We begin with a 77-residue minibinder that lies against its target, a DUF3783 domain-containing protein from Clostridium, mainly through two helices.

Here is the target: MLNNQKTVLVYGFSQEQSSVLNSDKYDTVIVSKEMINMKLKDIIDGLRFETFESNSSKEQVVVFNNFTDEELKIMLSIIKGISPNAIKAVVTPTSINWSFKYLVEHLVEEREWYKANAKK

And here is the starting design: SEKIEKFMLEVLKLLFRLYFNGEDEEEINKLMKKIAKEFKVSYEDVVKLFEEFIEKVESGDFDEEDKFQLKKLKKKN

The predicted pose of the binder on its target:
Amino acid sequence: MLNNQKTVLVYGFSQEQSSVLNSDKYDTVIVSKEMINMKLKDIIDGLRFETFESNSSKEQVVVFNNFTDEELKIMLSIIKGISPNAIKAVVTPTSINWSFKYLVEHLVEEREWYKANAKK
Amino acid sequence: SEKIEKFMLEVLKLLFRLYFNGEDEEEINKLMKKIAKEFKVSYEDVVKLFEEFIEKVESGDFDEEDKFQLKKLKKKN
């Protein structure tokens, strides 16, 4: 079961960029390179422990938990203004048990596949 | 430049507060005047940028790549 708390996970953004999304209507979590191997579930649940980081990502990433489609439309428009190439994802019953690092790697692979196969 | 980027981020904050947080337009106008003074630009220029962002939000214009990735993730078993 997904966590009902509205949460935005942010990785690789500057503090100024991240501050655009600050709101008391949801939690915003800054994911550090020391947290990249934590499961999404643990991050959303508020756990904060350092993992041994062997390979960090250079991507800018935003992950949404428990947002409506209408809210996502607004969020995606704003993020396009902040960082148009950022990776955007939602938490699913499958991905909630993934590490943040694994999620990012998965999304990078899908983006590269899409670029290779969608350009016509 | 860094100053232009910071200016744009401050305007994006106001847009987010208006559309996502539902803040009052009068309060947003006060903040636009503060931004104009802080960044030494005209109030008209702040309003123009704000209106450009509003148009993008209301159009719902998403990159096709972003739509593809989000749809794939929502459809996972």
């Amino acid at each position: 079961m997904l966590n009902n708390q509205k949460t935005v996970l942010v990785y690789g953004f500057s503090q100024e960029q991240s501050s655009v999304l600050n709101s008391d209507k949801y939690d915003t979590v800054i994911v550090s390179k020391e947290m990249i191997n934590m499961k999404l579930k643990d991050i959303i649940d508020g756990l904060r422990f350092e993992t041994f980081e062997s390979n960090s990502s250079k991507e800018q990433v935003v992950v949404f938990n428990n947002f409506t489609d209408e809210e996502l439309k607004i969020m995606l428009s704003i993020i396009k203004g902040i960082s148009p190439n950022a990776i955007k994802a939602v938490v699913t019953p499958t991905s909630i048990n993934w590490s943040f690092k694994y999620l990012v790697e998965h999304l990078v692979e899908e983006r590269e596949w899409y670029k290779a196969n969608a350009k016509k | 430049s860094e100053k232009i980027e910071k200016f744009m981020l401050e305007v994006l904050k106001l847009l987010f507060r208006l559309y996502f947080n539902g803040e009052d337009e009068e309060e947003i106008n006060k903040l636009m005047k503060k931004i104009a003074k802080e960044f030494k630009v005209s109030y008209e220029d702040v309003v123009k940028l704000f209106e450009e962002f509003i148009e993008k939000v209301e159009s719902g214009d998403f990159d096709e790549e972003d739509k593809f990735q989000l749809k794939k993730l929502k459809k996972k078993n």

Every structure and outcome we discuss is computed by a model, and none has been measured in an experiment.

On the binder's helix 1, Leu9, Leu12, Leu15, Phe16 and Phe20 cover a largely hydrophobic stretch of the target that includes Val20, Tyr26, Met75, Ile78 and Ile82. On helix 4, the binder's Phe68 rests against target Trp113 and Tyr114, and its Asp66 forms a salt bridge with target Lys88. Each round mutates the current lead, meaning the best design so far, and is compared with it.

## Round 1: p.Leu73Ser

Our first mutation, p.Leu73Ser in helix 4, leaves the prediction about where it was. The leucine touches target Ala89 and Leu107. Serine keeps Ala89, gives up Leu107 and hydrogen-bonds to the backbone of target Val90, so a polar gain may offset a hydrophobic loss. We keep the starting design.

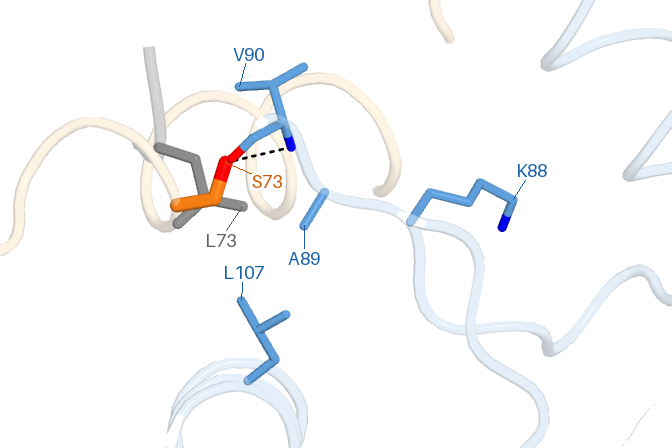
Here is p.Leu73Ser, with the old side chain in gray, the new one in orange, and target Lys88, Ala89, Val90 and Leu107 in blue. In every panel, a dashed line is a polar contact in that particular model; the discussion ignores those that don't recur across predictions.

## Round 2: p.Phe20Val

Over in helix 1, p.Phe20Val comes out behind in the prediction. The phenylalanine reaches target Tyr26, Phe67, Glu71, Ile74 and Met75. The mutant cannot be placed reliably on the target, so we can only infer that short, beta-branched valine suits this spot poorly.

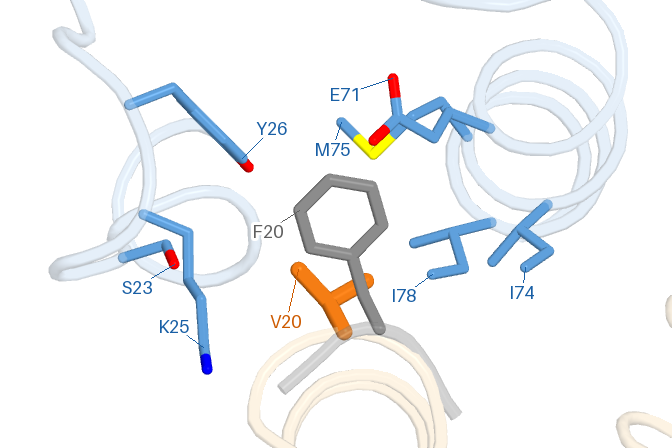
The site of p.Phe20Val is shown with target Tyr26, Glu71, Ile74 and Met75.

## Round 3: p.Glu64Tyr

With p.Glu64Tyr, in helix 4, we get a poorer predicted binder. The glutamate only grazes target Tyr114, and the position of the mutant is uncertain. A charge has become a bulky ring, but the contacts don't tell us why that hurts.

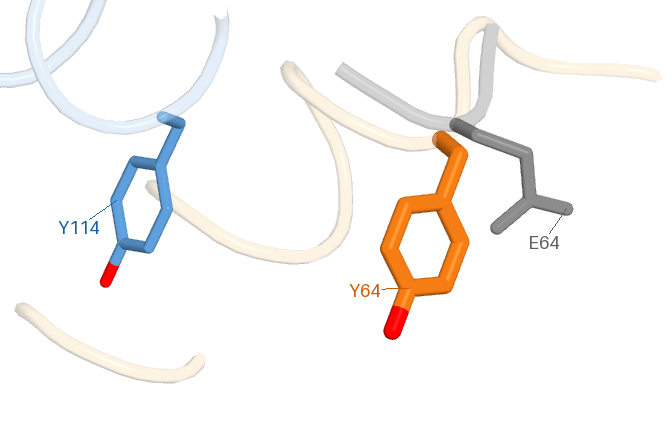
We see p.Glu64Tyr beside target Tyr114.

## Round 4: p.Leu9Arg

Next is p.Leu9Arg, which is expected to be a far weaker binder. From helix 1, leucine nestles among target Glu16, Gln17, Val20 and Ile82. You might imagine arginine pairing with that glutamate, but no dependable bound arrangement emerges. The likely trouble is a long, charged side chain forced against valine and isoleucine.

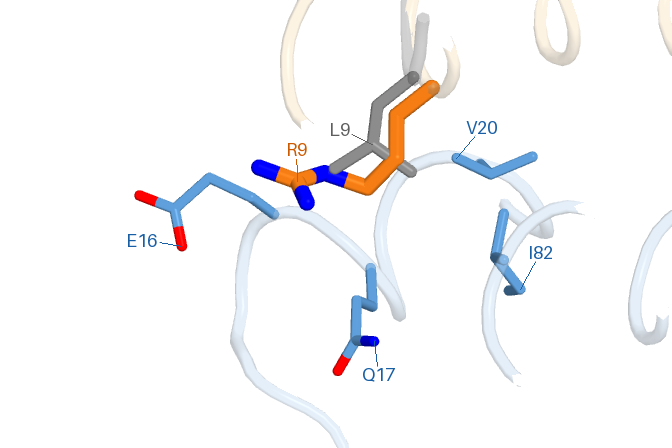
Target Glu16, Gln17, Val20 and Ile82 are drawn around p.Leu9Arg.

## Round 5: p.Phe20Glu

The mutation p.Phe20Glu comes out roughly level with the current lead. The ring's packing disappears, and glutamate instead hydrogen-bonds to target Ser23, with a backbone hydrogen bond to target Lys25. Nearby, binder Asn21 loses its bond to Ser23, while binder Tyr19 picks up target Ile74. Perhaps glutamate, unlike valine, can compensate by finding polar partners. Phenylalanine stays.

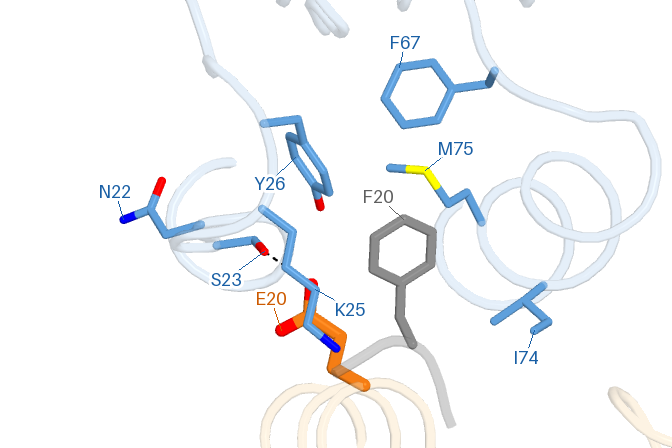
This view shows p.Phe20Glu with target Ser23, Lys25, Tyr26 and Ile74.

## Round 6: p.Phe68Tyr

Back in helix 4, p.Phe68Tyr makes little difference to the prediction. Either ring lies against target Trp113 and Tyr114, so the hydroxyl seems to add little. Elsewhere, the salt bridge from binder Lys6 to target Glu16 drops out. The starting design is still the current lead.

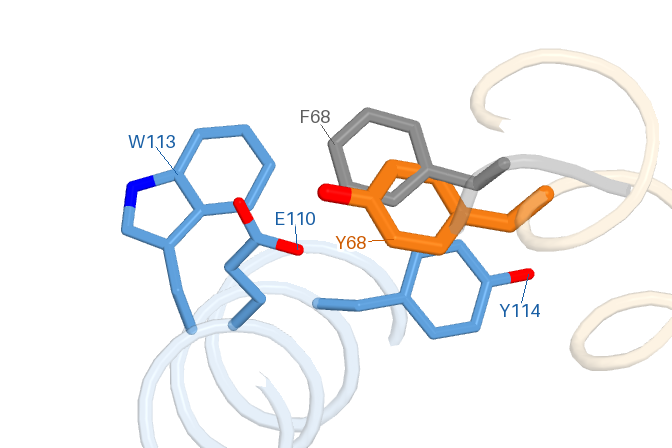
Here p.Phe68Tyr appears with target Glu110, Trp113 and Tyr114.

## Round 7: p.Phe16His

Now take p.Phe16His, in helix 1, which comes out far ahead in the prediction and becomes the current lead. Phenylalanine sits against target Leu21, Ser23, Tyr26, Met75 and Ile78. Histidine keeps all of these except Met75, and adds hydrogen bonds to Tyr26 and the backbone of Leu21.

Why might that help? Histidine is still a flat ring, but its nitrogens can satisfy polar groups that phenylalanine merely covers. The surroundings adjust too, and may contribute: binder Tyr19 and Val57 meet target Ile74, and binder Asp66 gains a salt bridge to target Lys80, although binder Phe20 loses target Phe67.

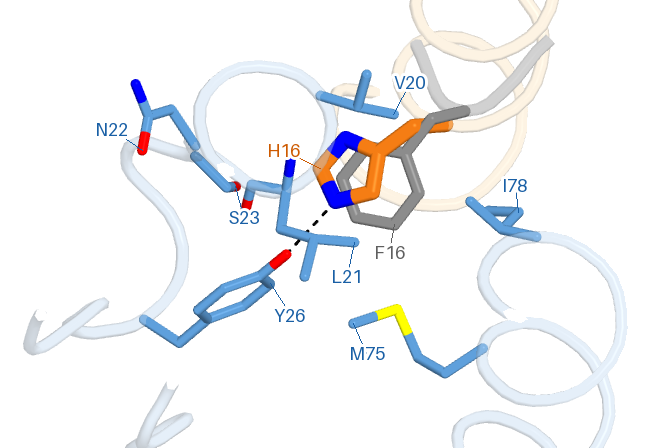
Around p.Phe16His are target Leu21, Ser23, Tyr26, Met75 and Ile78.

## Round 8: p.Asn21Asp

Added to the His16 design, p.Asn21Asp is predicted to bind about equally well, and is not kept. At this helix 1 position, both amide and carboxylate hydrogen-bond to target Ser23. Notice that binder His16 loses its bond to the backbone of target Leu21 without an evident penalty.

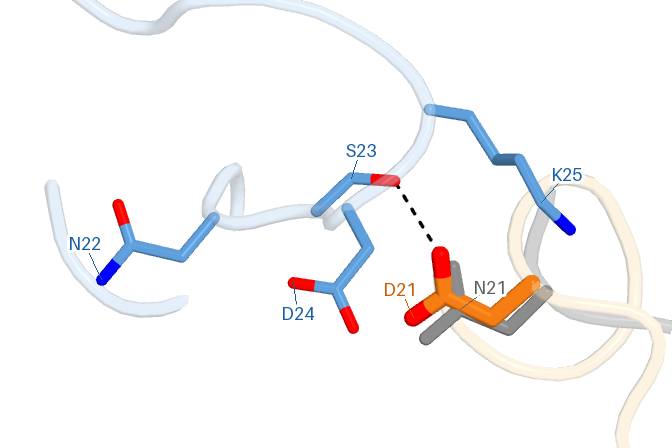
We see p.Asn21Asp with target Asn22, Ser23, Asp24 and Lys25.

## Round 9: p.Tyr19Phe

Removing a hydroxyl from helix 1 with p.Tyr19Phe gives a poorer predicted binder. Both rings contact target Ile74, so the local packing doesn't explain it. Elsewhere, binder Leu15 leaves target Ile78, and binder His16 loses its bond to target Leu21. A subtle shift of the helix is possible, though we have just seen that bond lost at no apparent cost.

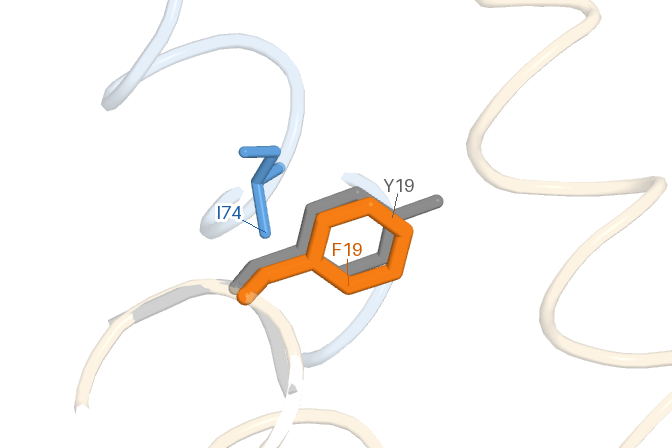
Target Ile74 is shown next to p.Tyr19Phe.

## Round 10: p.Phe20Met

With p.Phe20Met, the prediction is essentially unchanged, and the current lead stays. Methionine retains the ring's contacts with target Glu71, Ile74 and Met75, and lets go of Tyr26. So methionine here and glutamate earlier are tolerated, while valine is not. That suggests reach or shape matters more than aromaticity.

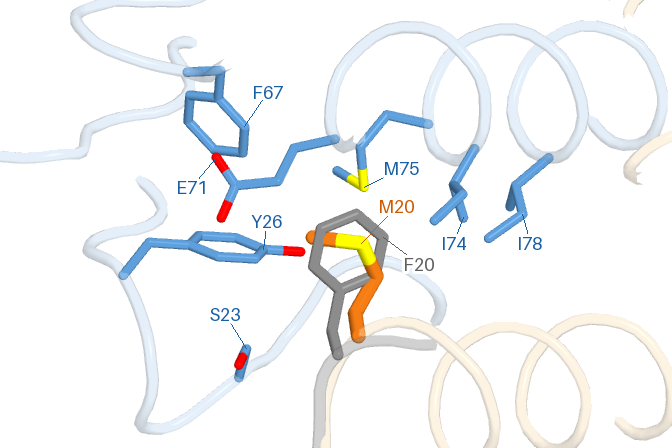
This is p.Phe20Met among target Tyr26, Glu71, Ile74 and Met75.

## Round 11: p.Asn21Leu

The p.Asn21Leu variant is expected to be a weaker binder. Leucine still touches target Ser23, but its side chain cannot make the hydrogen bond that asparagine and aspartate both offer. This target loop therefore seems to prefer a polar partner, although polar contacts also disappear at binder His16, Glu64 and Asp66.

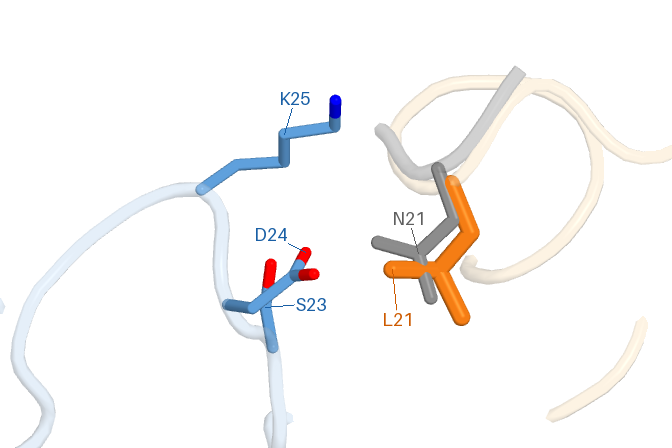
Target Ser23, Asp24 and Lys25 accompany p.Asn21Leu.

## Round 12: p.Phe62Asp

In the loop before helix 4, p.Phe62Asp finishes about even with the current lead and is set aside. Phenylalanine leans on target Lys73, whereas aspartate just brushes target Ser77 and Lys80. Binder Asp66 loses its salt bridge to Lys80, while binder Lys76 gains a hydrogen bond to target His106. The ring appears dispensable.

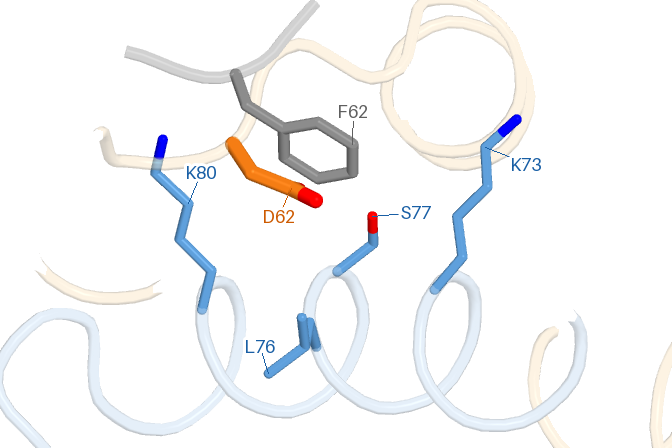
Here is p.Phe62Asp with target Lys73, Leu76, Ser77 and Lys80.

## Round 13: p.Phe68Pro/p.Lys76Gln

The helix 4 pair p.Phe68Pro/p.Lys76Gln comes out neither ahead nor behind in the prediction. Proline gives up the ring's contact with target Tyr114, while glutamine reaches target Thr92, where the lysine had no consistent partner. The effects could cancel, or both could be small. Neither mutation is carried forward.

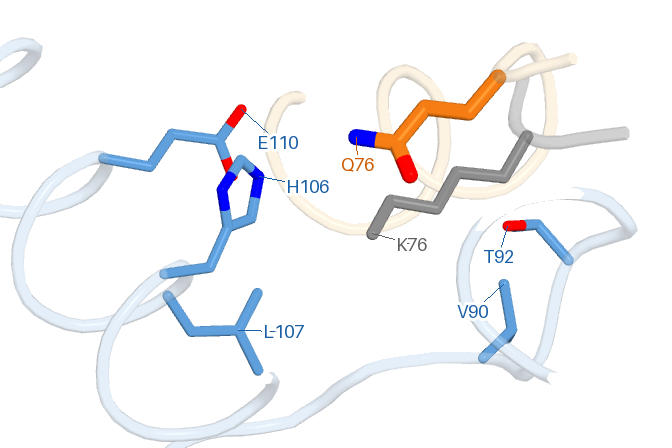
Of this pair, p.Lys76Gln is shown, with target Val90, Thr92, His106, Leu107 and Glu110.

## Round 14: p.Leu15Val

Shortening a helix 1 side chain with p.Leu15Val yields a better predicted binder, so it joins His16 in the current lead. Leucine and valine both touch target Ile78. The new contact is on helix 3, where binder Val57 now meets target Ser77. One reading is that the smaller side chain lets that helix settle closer.

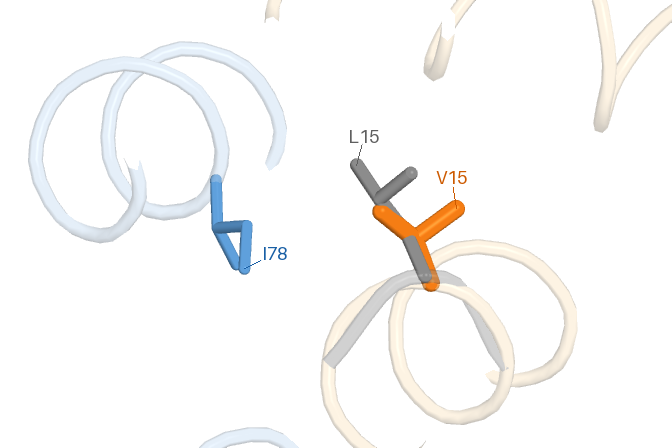
We see p.Leu15Val alongside target Ile78.

## Round 15: p.Asn21Asp

Now tried with Val15 present, p.Asn21Asp again leaves the prediction much the same. Aspartate preserves asparagine's hydrogen bond to target Ser23, though not its packing there. This supports the idea that the bond matters more than the charge. We keep asparagine.

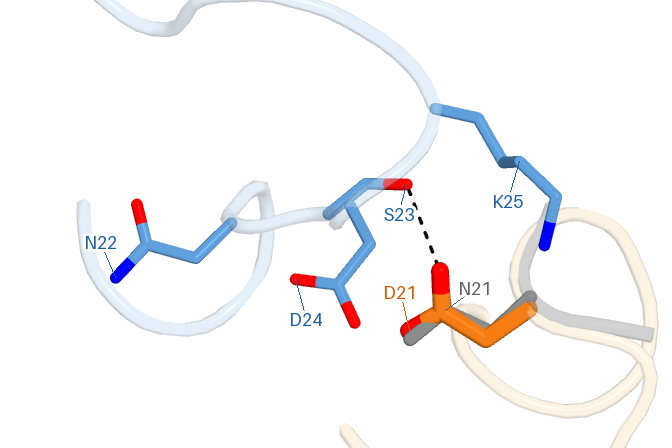
Target Asn22 through Lys25 are drawn with p.Asn21Asp.

## Round 16: p.Glu65Asp/p.Phe68Arg

Together, the helix 4 mutations p.Glu65Asp/p.Phe68Arg come out ahead in the prediction, and both enter the current lead. Beforehand, glutamate and phenylalanine each rest on target Tyr114. Afterward, the shorter aspartate only skims target Arg111, while arginine keeps the Tyr114 contact, plausibly because its flat, charged end suits an aromatic ring.

Their neighbours rearrange as well. Binder Asp66 meets target Leu76, and binder Gln69 touches target Ala89 and hydrogen-bonds to the backbone of Val90. Meanwhile, binder Glu64 and Leu73 lose their links to target Tyr114 and Ala89, respectively. The helix may be better seated, but we cannot credit either mutation alone.

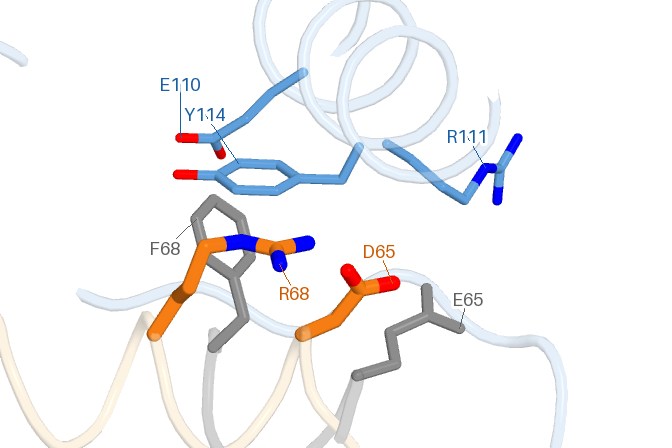
With the old binder laid onto the new pose, p.Glu65Asp/p.Phe68Arg appears beside target Glu110, Arg111 and Tyr114.

## What this target wants

The best design overall carries p.Leu15Val/p.Phe16His/p.Glu65Asp/p.Phe68Arg. It is a far better predicted binder than the start, and its interface is modelled with confidence.

Here is its sequence: SEKIEKFMLEVLKLVHRLYFNGEDEEEINKLMKKIAKEFKVSYEDVVKLFEEFIEKVESGDFDEDDKRQLKKLKKKN

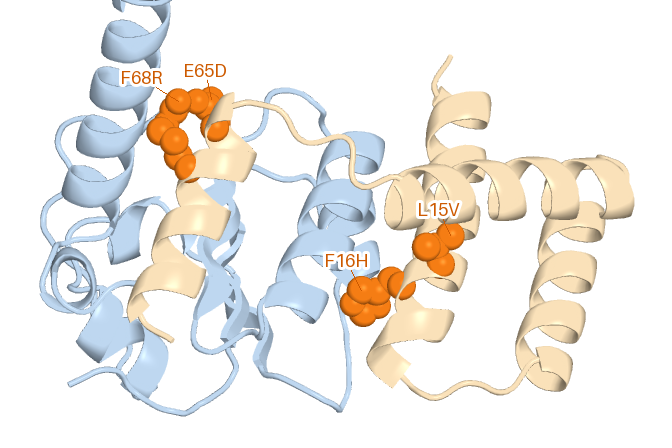
The whole final complex has the target in pale blue, the binder in pale orange, and the side chains that differ from the start as orange spheres.

So what do the predictions favor? The largest effects lie on the binder's helix 1. They favor hydrophobic leucine at position 9, against target Val20 and Ile82, and histidine at 16, a ring that both packs and hydrogen-bonds near target Leu21 and Tyr26. Around those, they prefer compact valine at 15, tyrosine at 19, a side chain with some reach at 20, and a hydrogen-bonding partner for target Ser23 at 21.

The binder's helix 4 and the loop before it look more forgiving, tolerating polar replacements at 62 and 73. There the predictions favor Asp65 together with Arg68, in an arrangement where binder Asp66 pairs with target Lys88 and binder Gln69 bonds to the target backbone.

They argue against phenylalanine at binder position 19, valine at 20, leucine at 21, tyrosine at 64 and, above all, arginine in the hydrophobic seat at position 9.